# Mutating a nanobody against a MazG-domain protein

The target was a protein from Sphaerotilaceae containing a putative catalytic core domain of the NTP pyrophosphohydrolase MazG. The binder was a nanobody of 124 residues. All structures and binding outcomes here were predicted by computation, and none was measured.

Target sequence: MATNYTAKQLCELAAELDAMAEALPVDAPGGEGKEYYKWCQALGGAASNLRLMAVQDIMADTSDPLSEIILATSEAKRTIARLKKFTRSVELIGDVLLLSTVIWLRKWSLVSPTFKELRADLKG

Starting nanobody: QVQLVESGGGLVQAGGSLRLSCAASGRTSRIRLMGWFRQAPGKEREFVAAIIWRGGSTYYADSVKGRFTISRDNAKNTVYLQMNSLKPEDTAVYYCAALAFDFGSDDGGVYEYWGQGTQVTVSS

Structure prediction before any mutation:
Amino acid sequence: MATNYTAKQLCELAAELDAMAEALPVDAPGGEGKEYYKWCQALGGAASNLRLMAVQDIMADTSDPLSEIILATSEAKRTIARLKKFTRSVELIGDVLLLSTVIWLRKWSLVSPTFKELRADLKG
Amino acid sequence: QVQLVESGGGLVQAGGSLRLSCAASGRTSRIRLMGWFRQAPGKEREFVAAIIWRGGSTYYADSVKGRFTISRDNAKNTVYLQMNSLKPEDTAVYYCAALAFDFGSDDGGVYEYWGQGTQVTVSS
């Protein structure tokens, strides 16, 4: 089953990744700030990759609409900002980064597993 | 660098079982997902099963649901694919794959690693 990932939607996802990176508390003490900084750099790289991809619409061989992925990514960003809990934040950042990467690599069969994992972690 | 080594392939009669193993070595601390793909002669490589490293959530292709089980041993950085009720259509080279975070210098920060594959042949 395939769905259209539009260039606009890919740019929207990239913008969500940048916003997430900007909100991470890189000044946190005890080594957490250093780890957040690494995640910021990874999120920025993933956003850049999605923008490179967004030169045209892509027929994605997945049933998961990019609009739902964007909404879940935005929810993850808000959850990180609200809770400010390192362990939970790293889980959500990792889920988002992995999902963004499987999209960029066009590993469509892995979109549903990684998206379901993000949704599950959002509930916990 | 992550190295993946598959084992457990072989010849089995239809209705039989095999258990594949995939041992990961090297810089394994950032593995996020491991899984199995397979490639039959003349066909594209296709997704079989994946396990999310944290939490252990599992995902399956429809063609193997109910027959195959992916599991892990985190202490050994090893995943298993228990294949039951095997059919001739399951004949393929089975590849272990891993996605791991690596915060070096690149865009995205996620790397894809593959094993060399192990042959599974199901005869009638």
């Amino acid at each position: 089953m395939a769905t259209n990932y539009t260039a606009k939607q890919l740019c929207e996802l990239a913008a969500e990744l940048d916003a997430m990176a900007e909100a991470l508390p890189v000044d946190a003490p005890g080594g957490e700030g250093k780890e957040y900084y690494k995640w910021c750099q990874a999120l920025g790289g993933a956003a850049s990759n999605l923008r490179l991809m967004a030169v045209q619409d892509i027929m994605a061989d997945t049933s998961d609409p990019l609009s739902e992925i964007i909404l879940a990514t935005s929810e993850a960003k808000r959850t990180i900002a609200r809770l400010k809990k390192f362990t939970r934040s790293v889980e959500l950042i990792g889920d988002v980064l992995l999902l963004s990467t499987v999209i960029w690599l066009r590993k469509w069969s892995l979109v549903s597993p990684t998206f379901k994992e993000l949704r599950a972690d959002l509930k916990g | 660098q992550v190295q993946l080594v598959e084992s457990g392939g072989g010849l089995v009669q239809a209705g039989g079982s095999l258990r594949l193993s995939c041992a990961a070595s090297g810089r394994t601390s950032r593995i996020r997902l491991m899984g199995w793909f397979r490639q039959a002669p003349g066909k594209e490589r296709e997704f079989v099963a994946a396990i999310i490293w944290r939490g252990g959530s599992t995902y399956y292709a429809d063609s193997v649901k109910g027959r195959f089980t992916i599991s892990r041993d985190n202490a050994k950085n090893t995943v298993y694919l228990q294949m039951n009720s095997l059919k001739p259509e399951d004949t393929a080279v089975y590849y272990c794959a891993a996605l791991a975070f690596d915060f070096g210098s690149d865009d995205g920060g996620v790397y894809e690693y593959w094993g060399q594959g192990t042959q599974v042949t199901v005869s009638s």

Residues are numbered sequentially along each chain, not by an antibody scheme.

The starting design lay across a mostly helical surface. In CDR1, R30 and R32 formed salt bridges with the target's E35 and D95, while L33 touched its L98. CDR2 met the target's E91, P113, K116 and E117. CDR3 covered the target's W39, L97 and L98 and reached K107, and framework residues F37 and F47 rested on the target's L110.

Each step mutated the template, meaning the best design so far.

## Step 1: I52->H

I52->H, in CDR2, was predicted to be damaging. Histidine lay against the target's E117 just as isoleucine had, so the contacts alone did not explain the decline. The starting design remained the template.

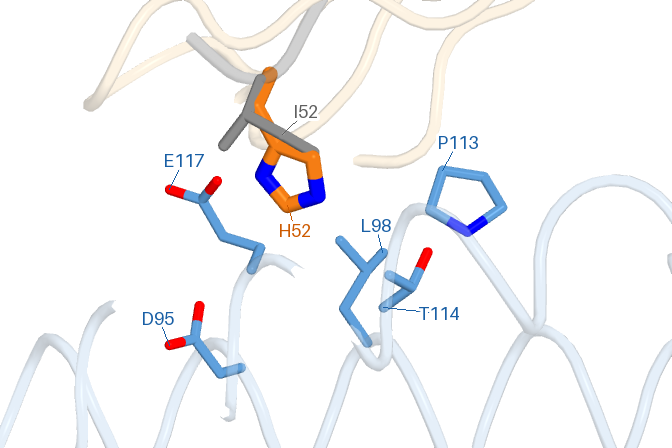
I52->H near the target's D95, L98, P113, T114 and E117, with the old side chain gray, the new one orange and target residues blue. In every panel, a dashed line is a polar contact in that particular model; the text counts only contacts that most of the models share.

## Step 2: R54->M

With R54->M, also in CDR2, the design underperformed in silico. Arginine had rested against the target's E91, whereas methionine only grazed E117. Removing a positive charge from this acidic neighborhood was a plausible cause, and R54 stayed.

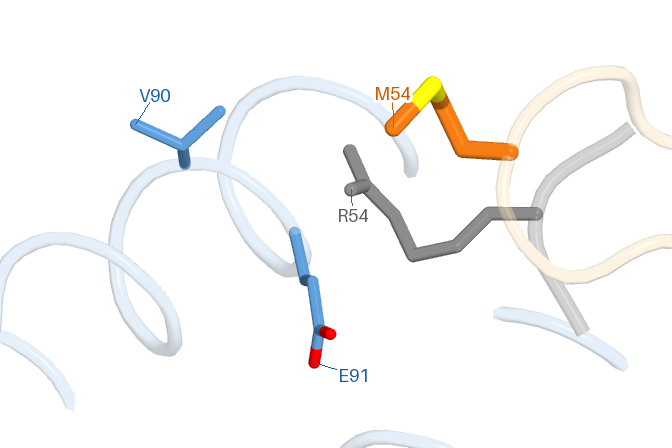
R54->M beside the target's V90 and E91.

## Step 3: F103->L

The CDR3 mutation F103->L was predicted to be advantageous and entered the template. Phenylalanine had touched the target's K38, W39 and A42, while leucine concentrated on W39. Elsewhere, the binder's R54 gained a salt bridge to D95, although R30 lost E35 and L33 lost L98. The smaller hydrophobic side chain may have let the loop settle more comfortably.

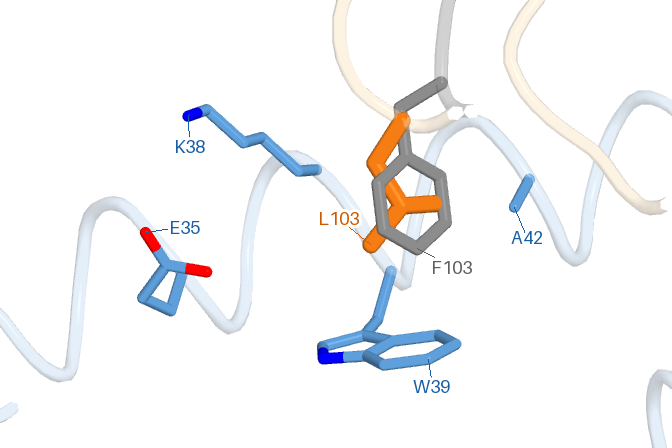
F103->L among the target's E35, K38, W39 and A42.

## Step 4: R32->L

R32->L, in CDR1, was predicted to be tolerated, with no real change, and was not adopted. Leucine kept contact with the target's L98 but gave up G94 and the salt bridge to D95. The binder's R54 also lost its bridges to D95 and D121, while R30 regained E35 and L33 regained L98. These gains and losses may have roughly cancelled.

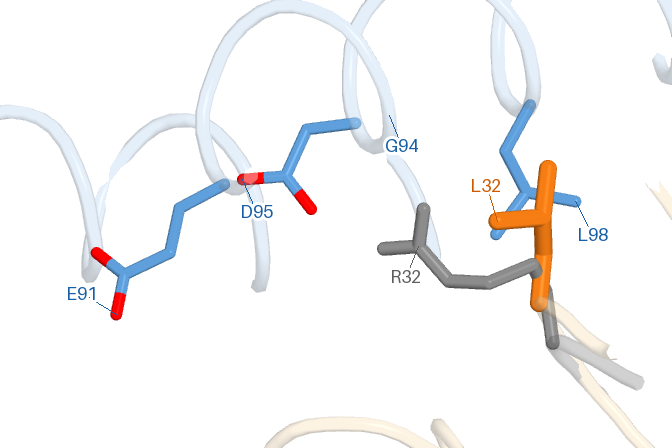
R32->L near the target's E91, G94, D95 and L98.

## Step 5: I52->F

The I52->F variant outperformed the template in silico and replaced it. Where isoleucine had reached only the target's E117, phenylalanine also met L98, P113 and T114. Since histidine had made no such gains, a larger, nonpolar ring seemed to be what filled this space. The binder's arginines shifted too: R30 paired with E35 and R32 with D121, while R54 released D95.

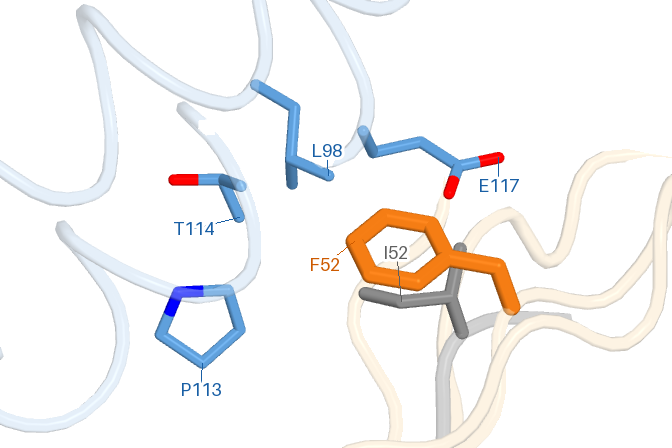
I52->F among the target's L98, P113, T114 and E117.

## Step 6: G55->S

G55->S, in CDR2, performed about as well as the template in silico and was set aside. Glycine had made no lasting contact, and serine added a hydrogen bond to the target's E117, while the binder's R32 lost D121. An exposed hydrogen bond often gains little, because it replaces one made with water.

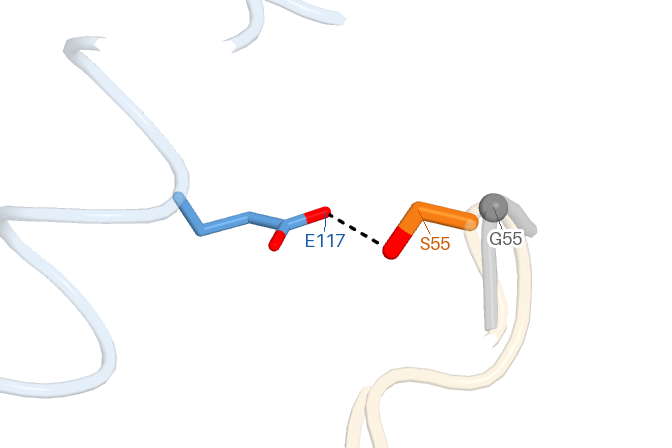
G55->S beside the target's E117.

## Step 7: R30->H/Y59->K/G108->F/V110->G

R30->H/Y59->K/G108->F/V110->G was expected to give a much weaker binder, and the template stood. In CDR1, H30 lost arginine's bridge to the target's E35. In CDR2, K59 traded tyrosine's hydrogen bond to E117 for a salt bridge. In CDR3, F108 spread over the target's A42, G45, A46 and L97, but G110 surrendered most of valine's contact with L97, L98 and T101. The binder's R32 also lost D95 and D121. Stripping away the valine could have been costly, but no mutation was tested alone.

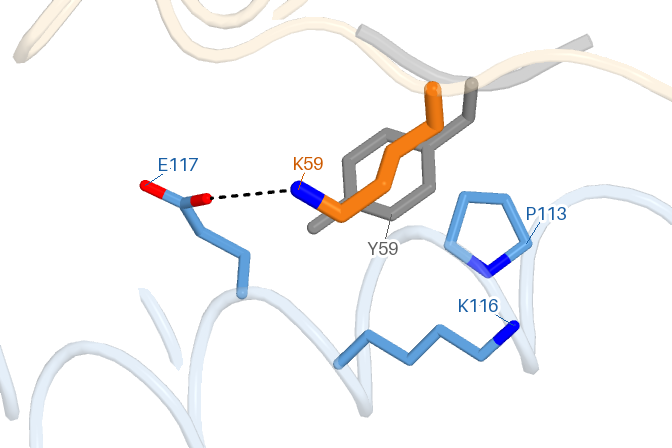
Y59->K near the target's P113, K116 and E117.

## Step 8: F52->S/G55->D/L103->F/E112->F

The combination F52->S/G55->D/L103->F/E112->F underperformed badly in silico and was discarded. S52 hydrogen-bonded to the target's E117 but abandoned L98, P113 and T114, and D55 put a negative charge near that same glutamate. F103 touched K38 and W39, as leucine did in this template. In CDR3, F112 exchanged a salt bridge with the target's K107 for packing against V102, L105, K107 and L110. Undoing both earlier gains and adding charge repulsion probably contributed, in unknown shares.

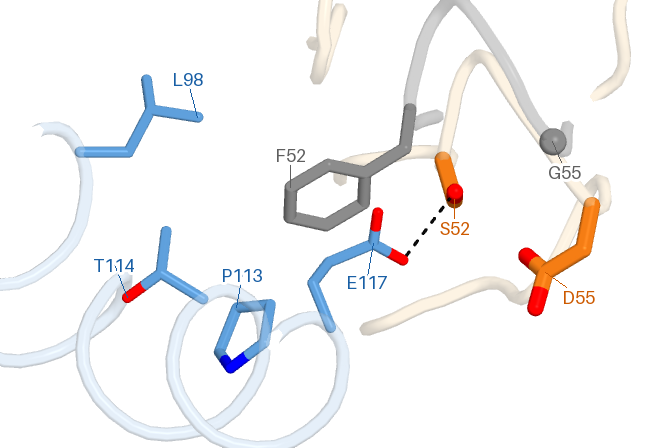
F52->S/G55->D near the target's L98, P113, T114 and E117.

## Step 9: F101->I

In CDR3, F101->I was predicted to be tolerated but brought no gain, so the template kept phenylalanine. Isoleucine retained the target's W39 and G94 while losing L97, and the binder's R30–E35 and R32–D121 bridges to the target disappeared. Neither the aromatic ring nor those bridges appeared essential.

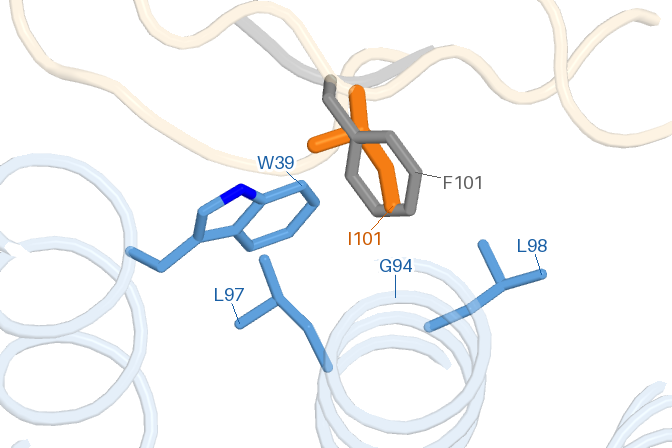
F101->I among the target's W39, G94, L97 and L98.

## Step 10: L33->Y

L33->Y, in CDR1, was predicted to be severely damaging and was dropped. Leucine had only brushed the target's L98 and T114 in this template, and tyrosine leaned on L110 instead. That small change in contacts hardly explained the result, but the ring may have crowded the interface or the binder's own loops.

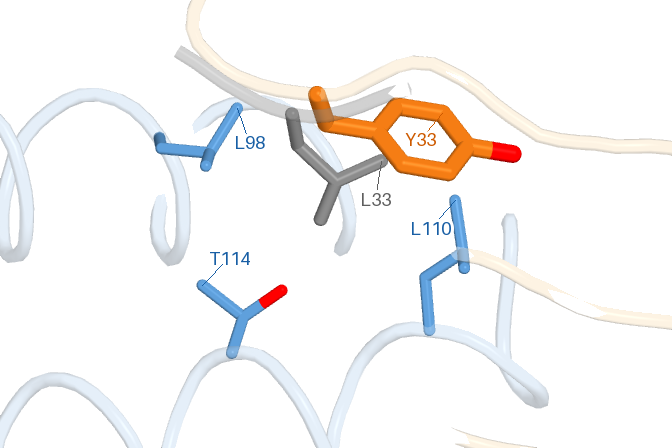
L33->Y near the target's L98, L110 and T114.

## Step 11: L103->P

A much weaker binder was expected from L103->P, so leucine stayed. Proline still touched the target's W39 but lost K38. The binder's R30 and R32 let go of E35 and D121, though that had been harmless in step 9. More likely, proline's restricted backbone distorted CDR3.

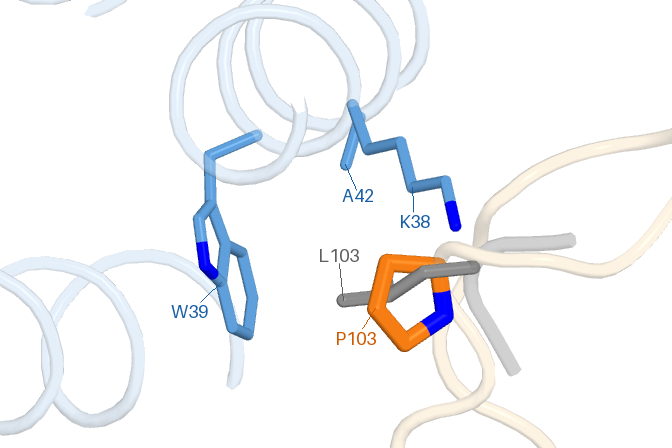
L103->P beside the target's K38, W39 and A42.

## Step 12: L33->F

L33->F underperformed the template by a wide margin in silico and was not kept. Like tyrosine, phenylalanine moved from the target's L98 and T114 to L110, and here the binder's R32 also lost D121. Because phenylalanine lacks tyrosine's hydroxyl, ring bulk looked like the shared problem.

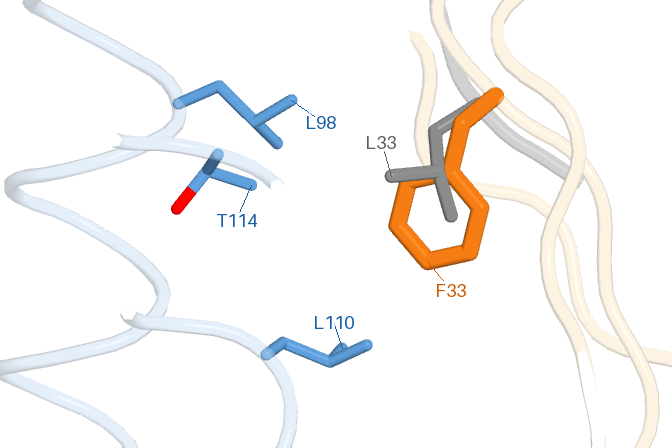
L33->F near the target's L98, L110 and T114.

## Step 13: L33->P

For L33->P the prediction was a far weaker binder, and the template was unchanged. Proline sat against the target's L98, but the neighboring binder residue R32 lost its bridges to D95 and D121. Bulk could not explain this case. Together, the three substitutions suggested that position 33 needed both leucine's shape and an unstrained backbone.

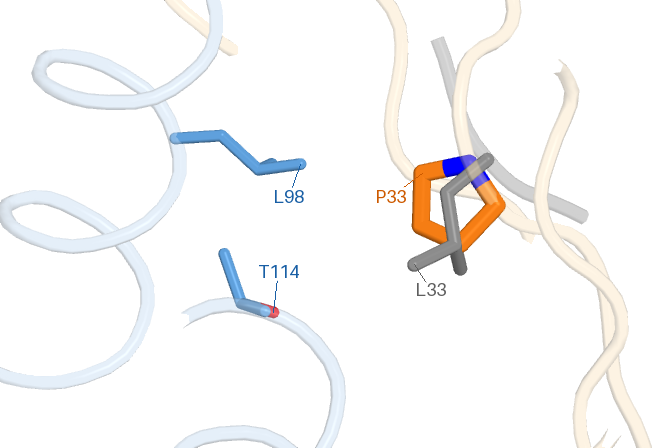
L33->P beside the target's L98 and T114.

## Step 14: R30->K/R32->N/L99->N/L103->F

R30->K/R32->N/L99->N/L103->F was predicted to be highly damaging and was rejected. The variant could not be placed reliably on the target, so its contacts were unknown. In the template, R30 had paired with the target's E35, R32 with D95, E117 and D121, and L103 had touched K38 and W39. Both R32 and CDR3's L99 had covered the target's L98. Short, polar asparagines would suit that leucine poorly, but no single mutation could be blamed.

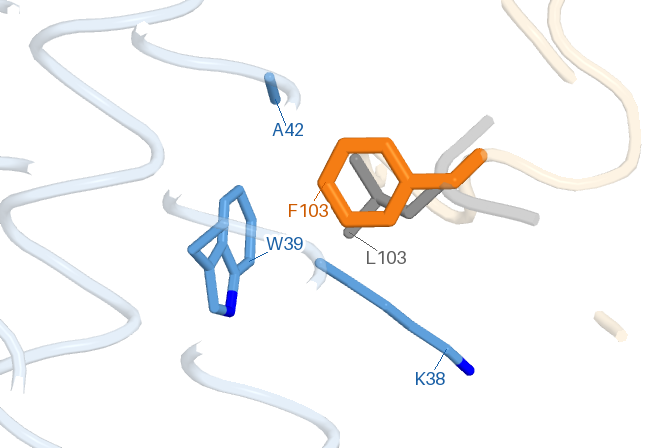
L103->F near the target's K38, W39 and A42.

## Step 15: L99->Y

L99->Y was expected to make a stronger binder and became the new template. Tyrosine preserved leucine's contact with the target's L98 and extended to L110, and the binder's L33 now nestled against both. The ring probably helped join these residues into a continuous hydrophobic patch.

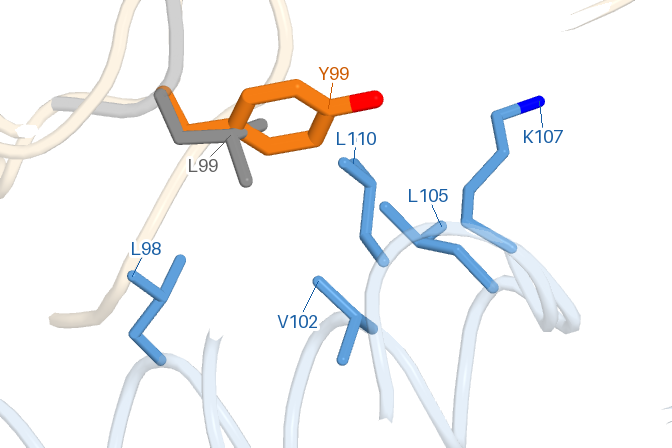
L99->Y among the target's L98, V102, L105, K107 and L110.

## Step 16: G55->S/S57->N/F101->L/G104->D

G55->S/S57->N/F101->L/G104->D outperformed the template in silico, and all four mutations were kept. In CDR2, S55 added a hydrogen bond to the target's E117, while N57 retained serine's bond to it and also packed against it. In CDR3, L101 held W39 but released G94 and L97, and D104 formed a salt bridge with the target's K38 where glycine had made no stable contact. That charge pair was a plausible contributor, but it was never isolated, and G55->S alone had been neutral in an earlier template.

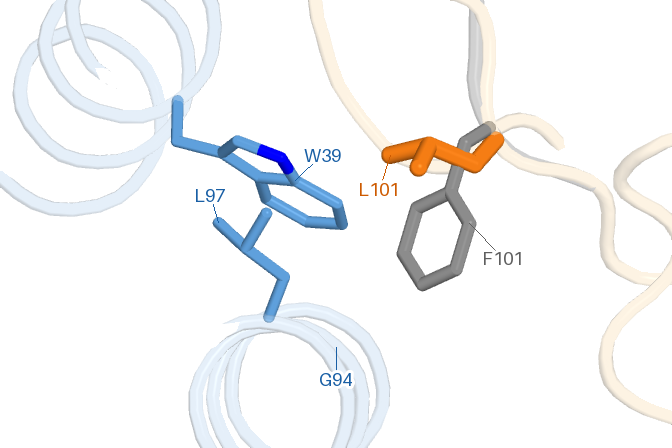
F101->L near the target's W39, G94 and L97.

## The final design

The best design overall carried I52->F/G55->S/S57->N/L99->Y/F101->L/F103->L/G104->D. It was expected to be a much stronger binder than the starting nanobody, and its interface was modelled with confidence.

Final nanobody: QVQLVESGGGLVQAGGSLRLSCAASGRTSRIRLMGWFRQAPGKEREFVAAIFWRSGNTYYADSVKGRFTISRDNAKNTVYLQMNSLKPEDTAVYYCAAYALDLDSDDGGVYEYWGQGTQVTVSS

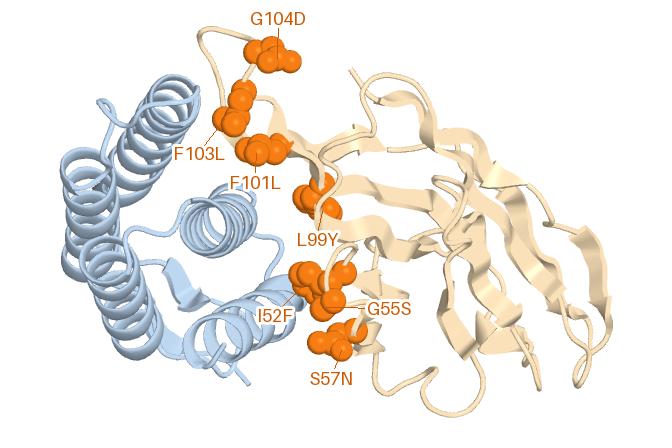
The final complex, with the target pale blue, the binder pale orange and side chains that differ from the start as orange spheres.

## What this target wants

The predictions favored hydrophobic coverage of the target's L98 and L110. Binder F52 and Y99 extended that coverage, with support from L33, F37, F47 and V110. Beside the target's W39, leucine was preferred at binder position 103, while position 101 accepted either an aromatic or an aliphatic side chain.

Around this core, the favored design matched the target's charges. Binder R54 faced E91 and D121, D104 faced K38, E112 faced K107, and neutral hydrogen-bond donors at 55, 57 and 59 surrounded E117. R30 and R32 paired with E35 and D95, although those bridges appeared dispensable.

The predictions argued against aromatic rings or proline at binder position 33, proline at 103, histidine at 52 and methionine at 54. Serine at 52, an acid at 55, asparagine at 99 and glycine at 110 also merited caution, though each was seen only in combination with other mutations.